The target is a DUF3874 domain-containing protein from Paraprevotella, possibly a single domain of it: CPAEEAFARHFRAARPDEEALSVSLPELIALLRKRQPGTLTSIGMQEFSRALVAAGVERRHTEKGNRYQIVPLKTSNSYNQHFCKKS

The starting binder is an antibody Fv: VH: EVQLVESGGGLVQPGGSLRLSCAASGFDSNPRPRHWVRQAPGKGLEWVASISLSDGRTSYADSVKGRFTISADTSKNTAYLQMNSLRAEDTAVYYCARSEPVLDEDFITHKVMVYWGQGTLVTVSS VL: DIQMTQSPSSLSASVGDRVTITCRASQSIGNNLAWYQQKPGKAPKLLIYSASTLQSGVPSRFSGSRSGTDFTLTISSLQPEDFATYYCQQFDDDTLTATFGQGTKVEIK

A model of the two together, with the target as the first chain:
């Protein structure tokens, strides 16, 4: 789950009362690639979307497409274990 | 389809009071800060007050502290500016703005006033 | 107390000219700088945020850059619709306070 691990290093799901970033999946991938060049070279968009939603990230349908409600972590974490559960 | 609409401006004597409203429509339920920014005739933009809808914090420019109060009613999607002890120098067009969080390339979050109303004119004249 | 010093206060230029407007912060603000365009009788419109990121729908002739505490808005080839006043702005989310520059009025010769 490299994409989910990269996400959890920098972000978490927003709580309903927080001022969340509202990003599309391509925008999120671009942000993660900027921070970690050479990562996320091949990613299943539907798989990533489902993993985010399963981890509690709110997906909103808008006129501009699906937007994901996330919050940056104050410092990078090694991993957020709730996000990428190995099966 | 998203809109901010100010109302409540008008002519008032020095020492008087007005309450401005900023009604929001077409936005999702994500809490976002609201701002009042004013512009005196022929002058630049001056920030007046802000409110965070996520935690209720408020802030004011020094020029209005103690006289103005910003508030919000989230059930009506409306922010307010209560203006007391008005002075001639408070004459301006008052804009309501809504900010959005954005990330820079260093993953630092900033807030940016993306959405603006059309403004409401307040004239304080003796 | 962050002050934003914007220059020039006004300028005249011809269609097609390259226009540069500068804004200096009184202390380090990183990339926390936005640029707005305002036409007479209208509300401000966001052009650039985070110093250099172009807002959706804004023409690519607009660009922003930063060097330390100095910020620059550039219009690469001025168009008739670019006649407006431009403002820089920082917003400090920790204190919920904002400061605008004094504005630059761009007039078409």
């Amino acid at each position: 789950c490299p994409a989910e691990e990269a996400f959890a290093r920098h972000f978490r799901a927003a709580r309903p009362d927080e001022e969340a970033l509202s990003v599309s999946l391509p925008e999120l991938i671009a942000l993660l690639r900027k921070r970690q060049p050479g990562t996320l070279t091949s990613i299943g968009m539907q798989e990533f979307s489902r993993a985010l939603v399963a981890a509690g990230v709110e997906r909103r349908h808008t006129e501009k497409g699906n937007r994901y409600q996330i919050v940056p972590l104050k410092t990078s974490n090694s991993y957020n274990q709730h996000f990428c559960k190995k099966s | 389809e998203v809109q901010l609409v100010e109302s409540g401006g008008g002519l008032v004597q020095p020492g008087g009071s007005l309450r401005l409203s900023c009604a929001a429509s077409g936005f999702d339920s994500n809490p976002r800060p609201r701002h009042w920014v004013r512009q005196a005739p022929g002058k630049g933009l001056e920030w007046v007050a802000s409110i965070s809808l996520s935690d209720g914090r408020t802030s004011y420019a020094d020029s209005v502290k103690g006289r103005f109060t910003i508030s919000a009613d989230t059930s009506k999607n409306t922010a307010y500016l209560q203006m007391n002890s008005l002075r001639a120098e408070d004459t301006a067009v008052y804009y309501c703005a809504r900010s959005e969080p954005v990330l820079d390339e260093d993953f630092i979050t900033h807030k940016v006033m993306v959405y603006w109303g059309q403004g409401t004119l307040v004239t304080v004249s003796s | 107390d962050i002050q934003m010093t914007q220059s020039p206060s006004s300028l005249s230029a011809s269609v097609g000219d390259r226009v540069t407007i500068t804004c200096r912060a009184s202390q380090s603000i990183g990339n926390n700088l936005a640029w707005y365009q305002q036409k007479p009788g209208k509300a401000p419109k966001l052009l650039i945020y985070s110093a250099s990121t172009l807002q959706s729908g804004v023409p690519s002739r607009f660009s922003g850059s930063r060097s330390g505490t100095d910020f620059t808005l550039t219009i690469s080839s001025l168009q008739p619709e670019d006649f407006a006043t431009y403002y820089c702005q920082q917003f400090d989310d920790d204190t919920l306070t904002a400061t605008f520059g004094q504005g630059t009025k761009v007039e078409i010769k």

Residues are numbered sequentially along each chain, not by an antibody scheme. All structures and outcomes here are computed, and no measurement of binding supports them.

The site combines a largely hydrophobic patch, formed by target F11, L21, L31 and P72, with an acidic loop at target D17, E18 and E19. Target K34 and R35 border the patch, and target R60 offers another positive charge. In the starting model, heavy CDR-H3 covers the patch with P101, L103 and F107. Target E19 forms a salt bridge with heavy K111 and hydrogen bonds with heavy S52 and S54, but also lies near the like charge of light D93. Heavy D28 pairs with target R60. Each variant is built on the working design, the best so far, and compared with it.

## Variant 1: positions 52 and 103

Heavy S52N+L103H comes out behind in the prediction. Heavy S52 donates or accepts a hydrogen bond at target E19, while heavy L103 nestles among target F11, L21, L31 and P72. The variant cannot be placed reliably, so its contacts are unknown, but a polar histidine plausibly suits that greasy patch less well.

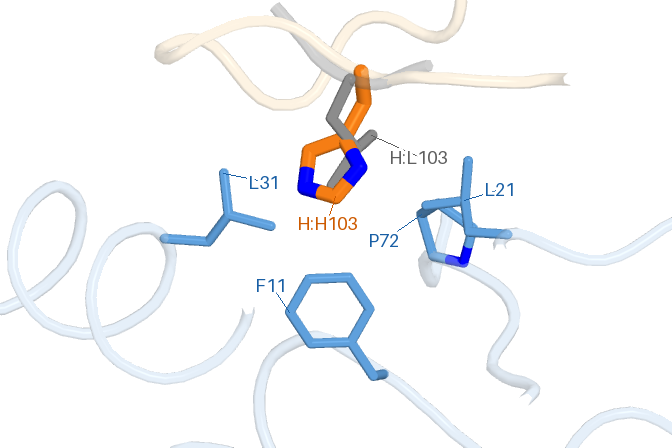
Heavy L103H beside target F11, L21, L31 and P72, with the old side chain gray, the new one orange and target residues blue. These views use one predicted model apiece and draw its polar contacts as dashes; the text goes by what most predictions agree on, which may be fewer bonds.

## Variant 2: positions 30 and 103

The predicted effect of heavy N30E+L103Y is negative. The mutations replace the asparagine that hydrogen-bonds to target Q69 and put a larger, hydroxyl-bearing ring in place of the leucine. With no dependable model of the complex, either could be responsible.

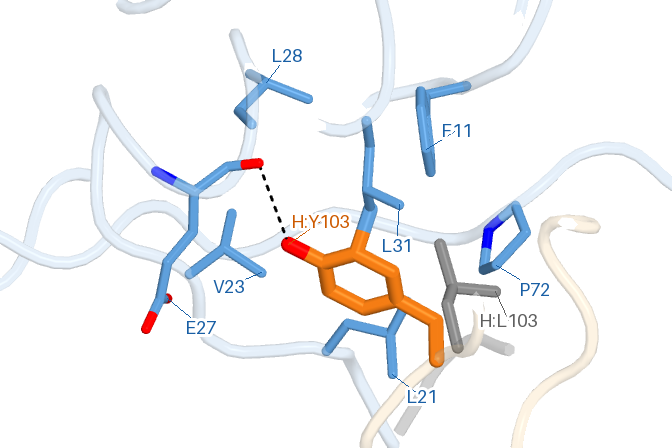
Heavy L103Y with target F11, L21, L31 and P72.

## Variant 3: positions 28 and 101

Heavy D28S+P101K leaves the prediction essentially unchanged. The serine gives up the salt bridge to target R60, and heavy N30 loses its bond to target Q69. In return, the lysine extends proline's contact with target L21 to A20 and E19, bonding to the E19 backbone, and a backbone hydrogen bond links heavy E105 and target K34. Gains and losses may cancel, and the starting design stays.

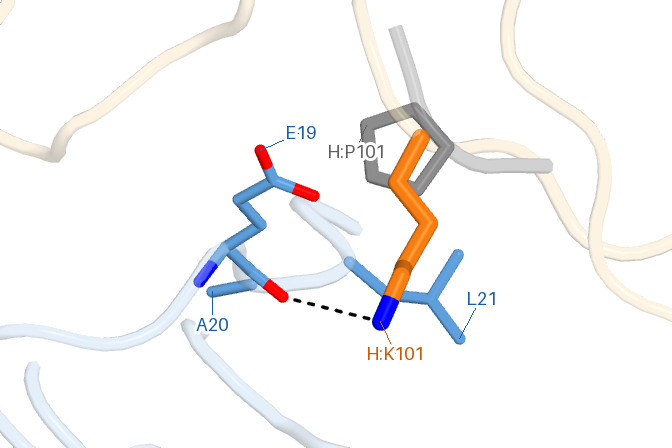
Heavy P101K with target E19, A20 and L21.

## Variant 4: positions 101 and 105

Heavy P101L+E105D comes out ahead in the prediction. The leucine rests against target A20 as well as L21, and the aspartate forms a salt bridge with target K34, which the longer glutamate only grazed. Heavy R32 gains a salt bridge to target E19, and heavy F107 and T109 reach target P72, although F107 leaves target L31 and heavy P33 draws away from target E19. Added nonpolar contact and better charge pairing could both contribute. This becomes the working design.

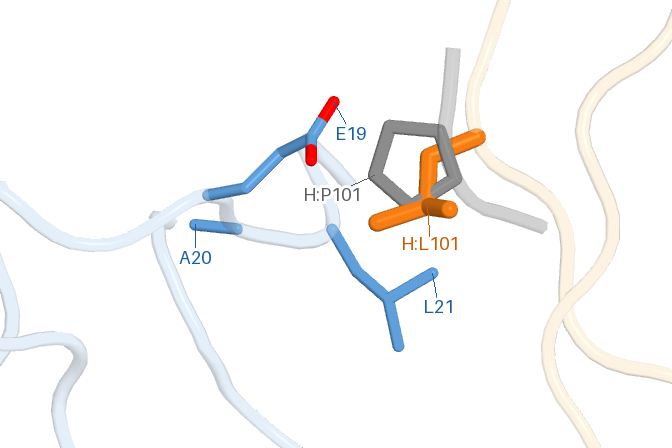
Heavy P101L with target E19, A20 and L21.

## Variant 5: positions 31 and 101

With heavy P31E+L101R, the predicted effect is strongly negative, and no reliable binding mode emerges. The glutamate may be repelled by nearby target E19, while arginine replaces the leucine lying on target A20 and L21. Positive charge at heavy 101 is an incomplete explanation, since lysine was tolerated in variant 3.

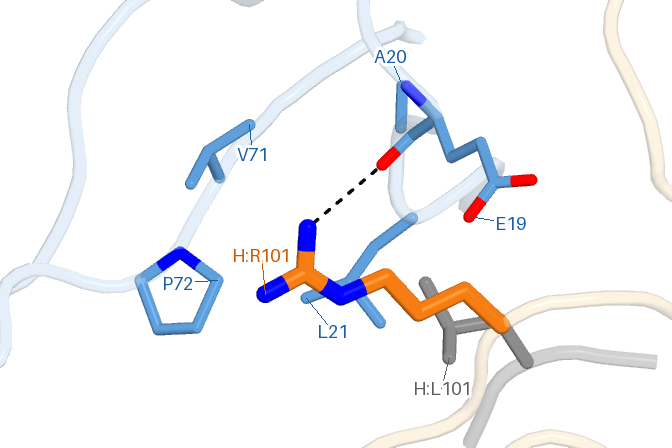
Heavy L101R with target E19, A20, L21 and P72.

## Variant 6: positions 28 and 101

Heavy D28Y+L101F falls far behind in the prediction. In the working design, heavy D28 hydrogen-bonds to target S22. Both replacements are bulky rings that might crowd the interface, though the variant's placement is too uncertain to show this.

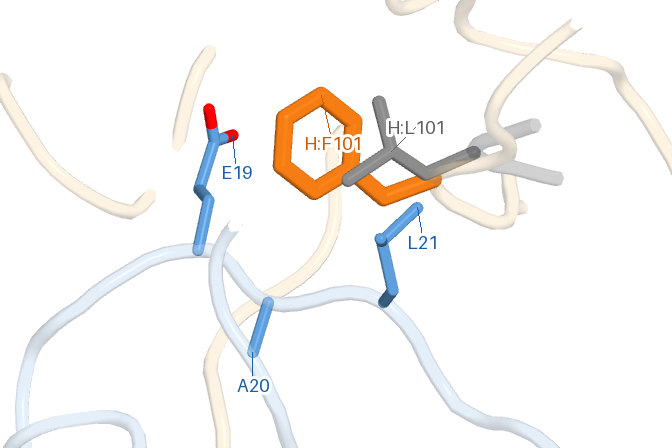
Heavy L101F with target E19, A20 and L21.

## Variant 7: positions 32, 33, 107 and 111

For heavy R32H+P33Y+F107R+K111V, the predicted effect is large and negative. Heavy R32 and K111, the salt-bridge partners of target E19, disappear together. The ring lying against target H10, F11, R35 and P72 also becomes an arginine, which R35 could repel. The modelled complex is too doubtful to separate these causes.

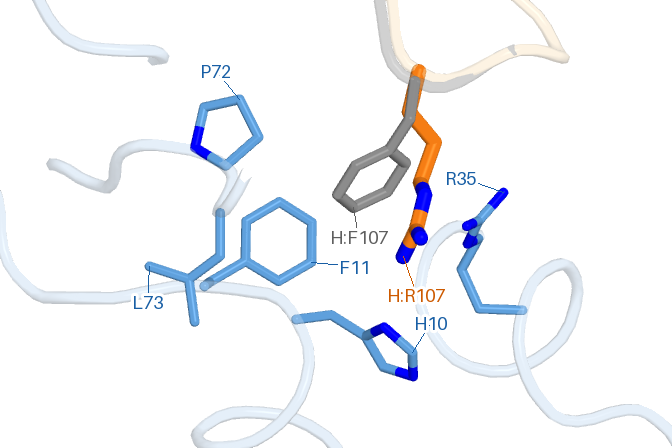
Heavy F107R, with the variant laid onto the earlier design's pose, beside target H10, F11, R35 and P72.

## Variant 8: positions 103 and 105

The prediction puts heavy L103Q+D105G far behind, without settling on a binding mode. Glutamine brings a polar amide to the hydrophobic patch, and glycine cannot pair with target K34, so both changes plausibly hurt.

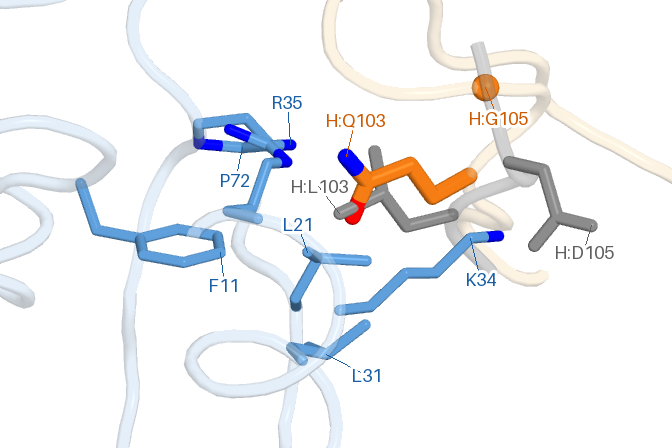
Heavy L103Q+D105G with target F11, L21, L31, K34 and P72.

## Variant 9: positions 103 and 107

Heavy L103W+F107Y has a sharply negative predicted effect. These neighbours share target F11 and P72, and enlarging both may overfill the available space. No trustworthy structure confirms that reading.

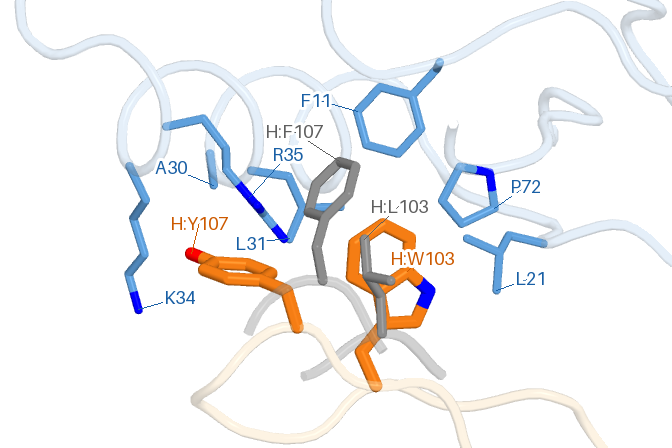
Heavy L103W+F107Y with target F11, L21, L31, R35 and P72.

## Variant 10: positions 28, 103, 107 and 109

Heavy D28P+L103P+F107Y+T109I trails by a wide margin in the prediction. The prolines remove the side chains that meet target S22 and the hydrophobic patch, and may distort their loops. The other mutations alter residues touching target P72. Where this variant would sit is unresolved.

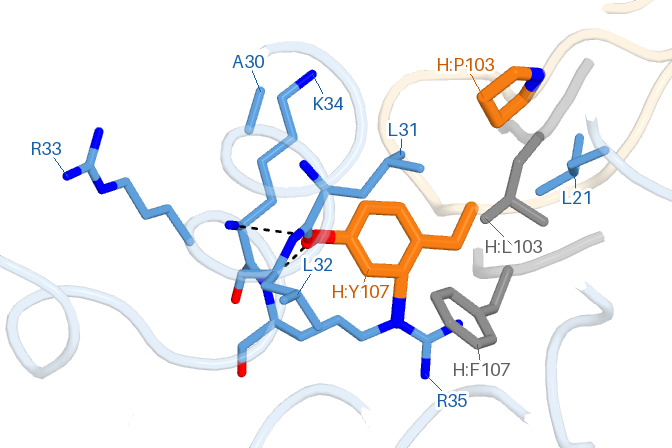
Heavy L103P+F107Y with target L21, L31, K34 and R35.

## Variant 11: positions 31, 105, 107 and 109

The predicted effect of heavy P31I+D105Y+F107L+T109D is again strongly negative, with no credible docking. The variant gives up the charge facing target K34 and the ring beside target F11, and introduces an acid where threonine met nonpolar target P72. Any of these could be costly.

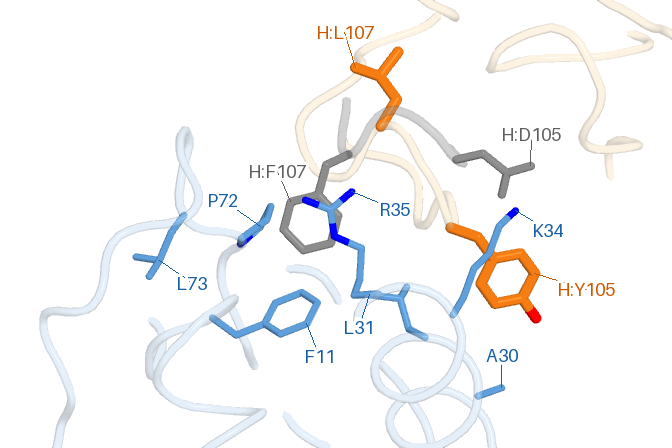
Heavy D105Y+F107L with target F11, K34, R35 and P72.

## Variant 12: positions 29 and 107

Heavy S29A+F107T ends up far behind in the prediction. Alanine cannot keep the serine's hydrogen bond to target R60, and threonine is probably too small to span target H10, F11, R35 and P72. The new contacts cannot be established.

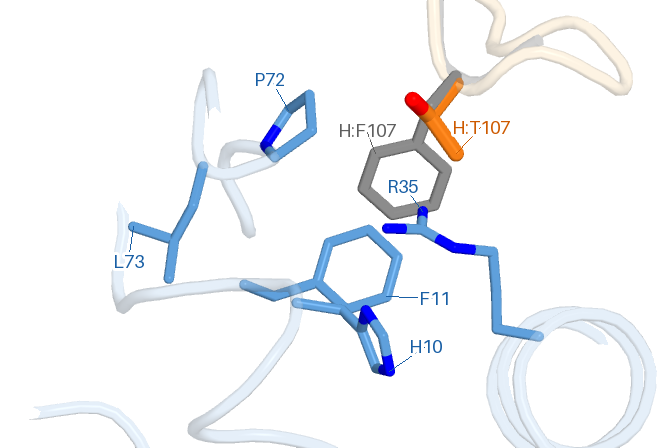
Heavy F107T with target H10, F11, R35 and P72.

## Variant 13: positions 102 and 107

Heavy V102R+F107Y brings a large negative change in the prediction and no dependable structure. Arginine adds bulk and charge where valine merely brushed target L21. Every variant containing heavy F107Y has lost ground, but always with other mutations, so its hydroxyl is only a suspect.

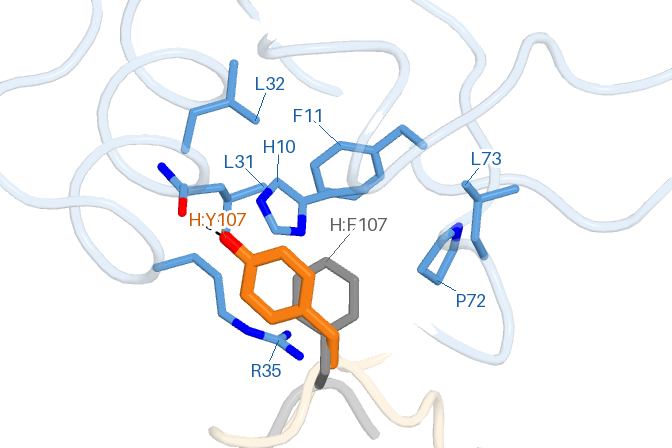
Heavy F107Y with target H10, F11, R35 and P72.

## Variant 14: positions 54 and 107

The predicted effect of heavy S54Y+F107W is positive. Where serine had only slight contact with target E19, tyrosine lies against it and hydrogen-bonds to the backbone of target D17. Tryptophan keeps phenylalanine's contacts with target H10, F11, R35 and P72 and adds a hydrogen bond to the backbone of target L73. Each ring thus offers both surface and a polar group, which apparently outweighs the loss of the salt bridge between heavy R32 and target E19. Both mutations enter the working design.

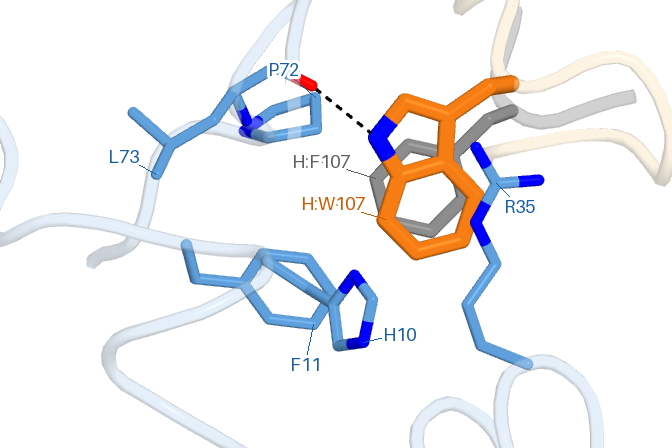
Heavy F107W with target H10, F11, R35, P72 and L73.

## Variant 15: positions 28, 32, 103 and 105

Heavy D28E+R32L+L103F+D105I comes out far behind in the prediction. The binder shifts, with the glutamate pairing with target R60 and the phenylalanine touching the same patch as leucine did. However, heavy L32 meets target E19 without arginine's bond to the target A20 backbone, and heavy I105 abandons target K34. Heavy W107 also loses target P72, and heavy N30 trades its bonds to target R60 and Q69 for one to A20. Occupying the patch appears insufficient when the surrounding contacts are disturbed.

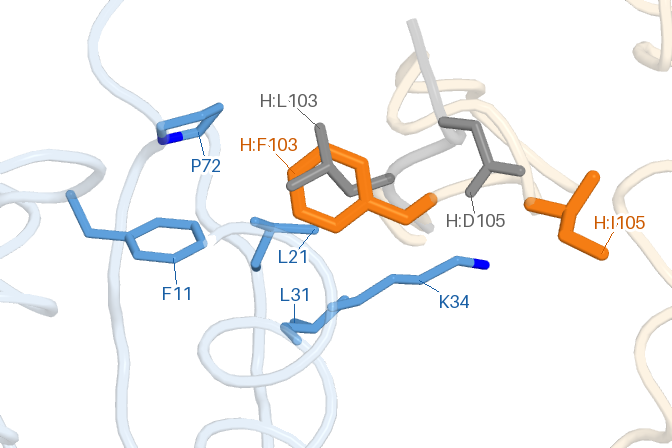
Heavy L103F+D105I with target F11, L21, L31, K34 and P72.

## Variant 16: positions 31 and 111

Despite one conservative change, heavy P31W+K111R has a strongly negative predicted effect. Arginine preserves the salt bridge to target E19, heavy R32 regains its own, and the tryptophan only skims that residue. Heavy D28, N30 and L101 lose contacts with target S22, Q69 and A20, respectively. These changes do not readily explain so large a drop.

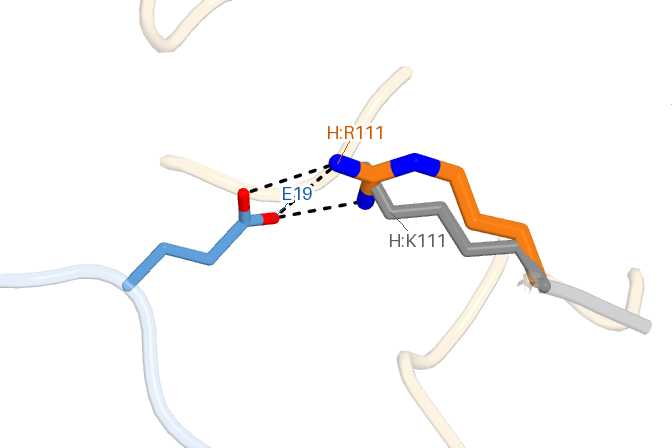
Heavy K111R with target E19.

## Variant 17: heavy 28, 101 and 109, light 53

Heavy D28E+L101M+T109S with light T53L lands far behind in the prediction. The mutations lengthen the acid bonded to target S22 and unbranch the side chain on target A20 and L21. Both threonines were peripheral, heavy T109 near target L21 and P72 and light T53 near target K34. Lacking a reliable complex, the cause remains open.

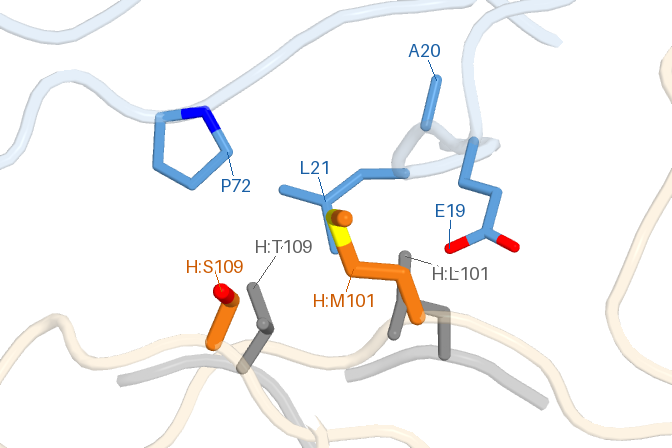
Heavy L101M+T109S with target E19, A20, L21 and P72.

## Variant 18: positions 31, 32, 53 and 114

Heavy P31W+R32Y+L53P+V114D comes out ahead in the prediction. The binder shifts, and tryptophan lies along target R60, H61 and T62, whereas proline had no stable contact. Tyrosine gives up arginine's bond to the target A20 backbone and lightly touches target T62 and E63. Heavy V2, P33 and Y54 gain contact with target E63, E19 and D17, respectively, while heavy D28 and N30 lose their hydrogen bonds.

Heavy 53 and 114 make no lasting target contact before or after, so any influence is probably indirect. Since heavy P31W also appeared in variant 16, its value seems to depend on the accompanying mutations and the new orientation. All four mutations are kept.

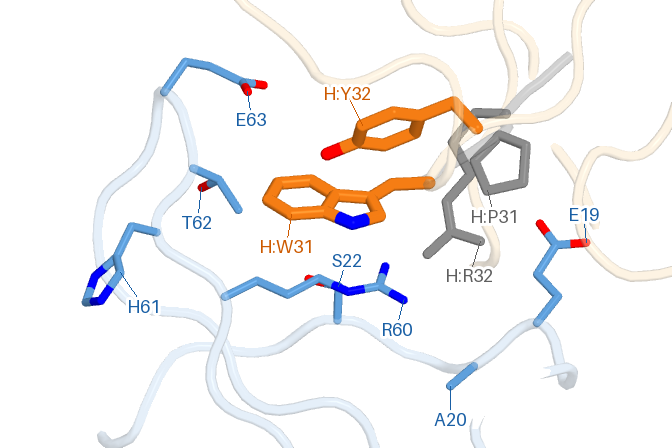
Heavy P31W+R32Y with target E19, R60, H61, T62 and E63.

## The final design and what the target favors

Variant 18 is the best design overall, far ahead of the start in the prediction and with a confidently modelled interface. It carries heavy P31W+R32Y+L53P+S54Y+P101L+E105D+F107W+V114D and an unchanged light chain.

Its sequence is: VH: EVQLVESGGGLVQPGGSLRLSCAASGFDSNWYPRHWVRQAPGKGLEWVASISPYDGRTSYADSVKGRFTISADTSKNTAYLQMNSLRAEDTAVYYCARSELVLDDDWITHKVMDYWGQGTLVTVSS VL: DIQMTQSPSSLSASVGDRVTITCRASQSIGNNLAWYQQKPGKAPKLLIYSASTLQSGVPSRFSGSRSGTDFTLTISSLQPEDFATYYCQQFDDDTLTATFGQGTKVEIK

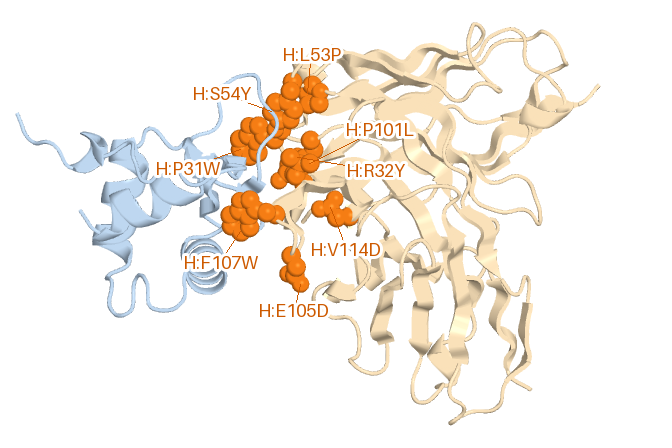
The final complex, with the target pale blue, the binder pale orange and side chains that differ from the start as orange spheres.

Because mutations always came in groups, preferences at individual positions are inferences. The predictions favor a hydrophobic core, with leucine at heavy 103 against target L21, L31 and P72, and leucine at heavy 101 beside target E19 and A20. At heavy 107 they favor tryptophan, which covers target F11, R35 and P72 and bonds to the L73 backbone. Heavy T109 adds contact with target P72.

Around this core, they favor complementary charges: heavy D105 for target K34, heavy K111 for target E19 and, in the final orientation, heavy R98 and E100 for target E63 and K64. Large aromatics suit the edges, with heavy Y54 along target D17 to E19 and bonded to R60, and heavy W31 along target R60 to T62. Like charges persist between light D93 and target E19, and between heavy R98 and target K64, and neither binder residue was varied.

The predictions argue against replacing heavy L103, removing the acid at heavy 105, putting a small or charged residue at heavy 107, or exchanging heavy K111, as every variant containing such a change came out behind.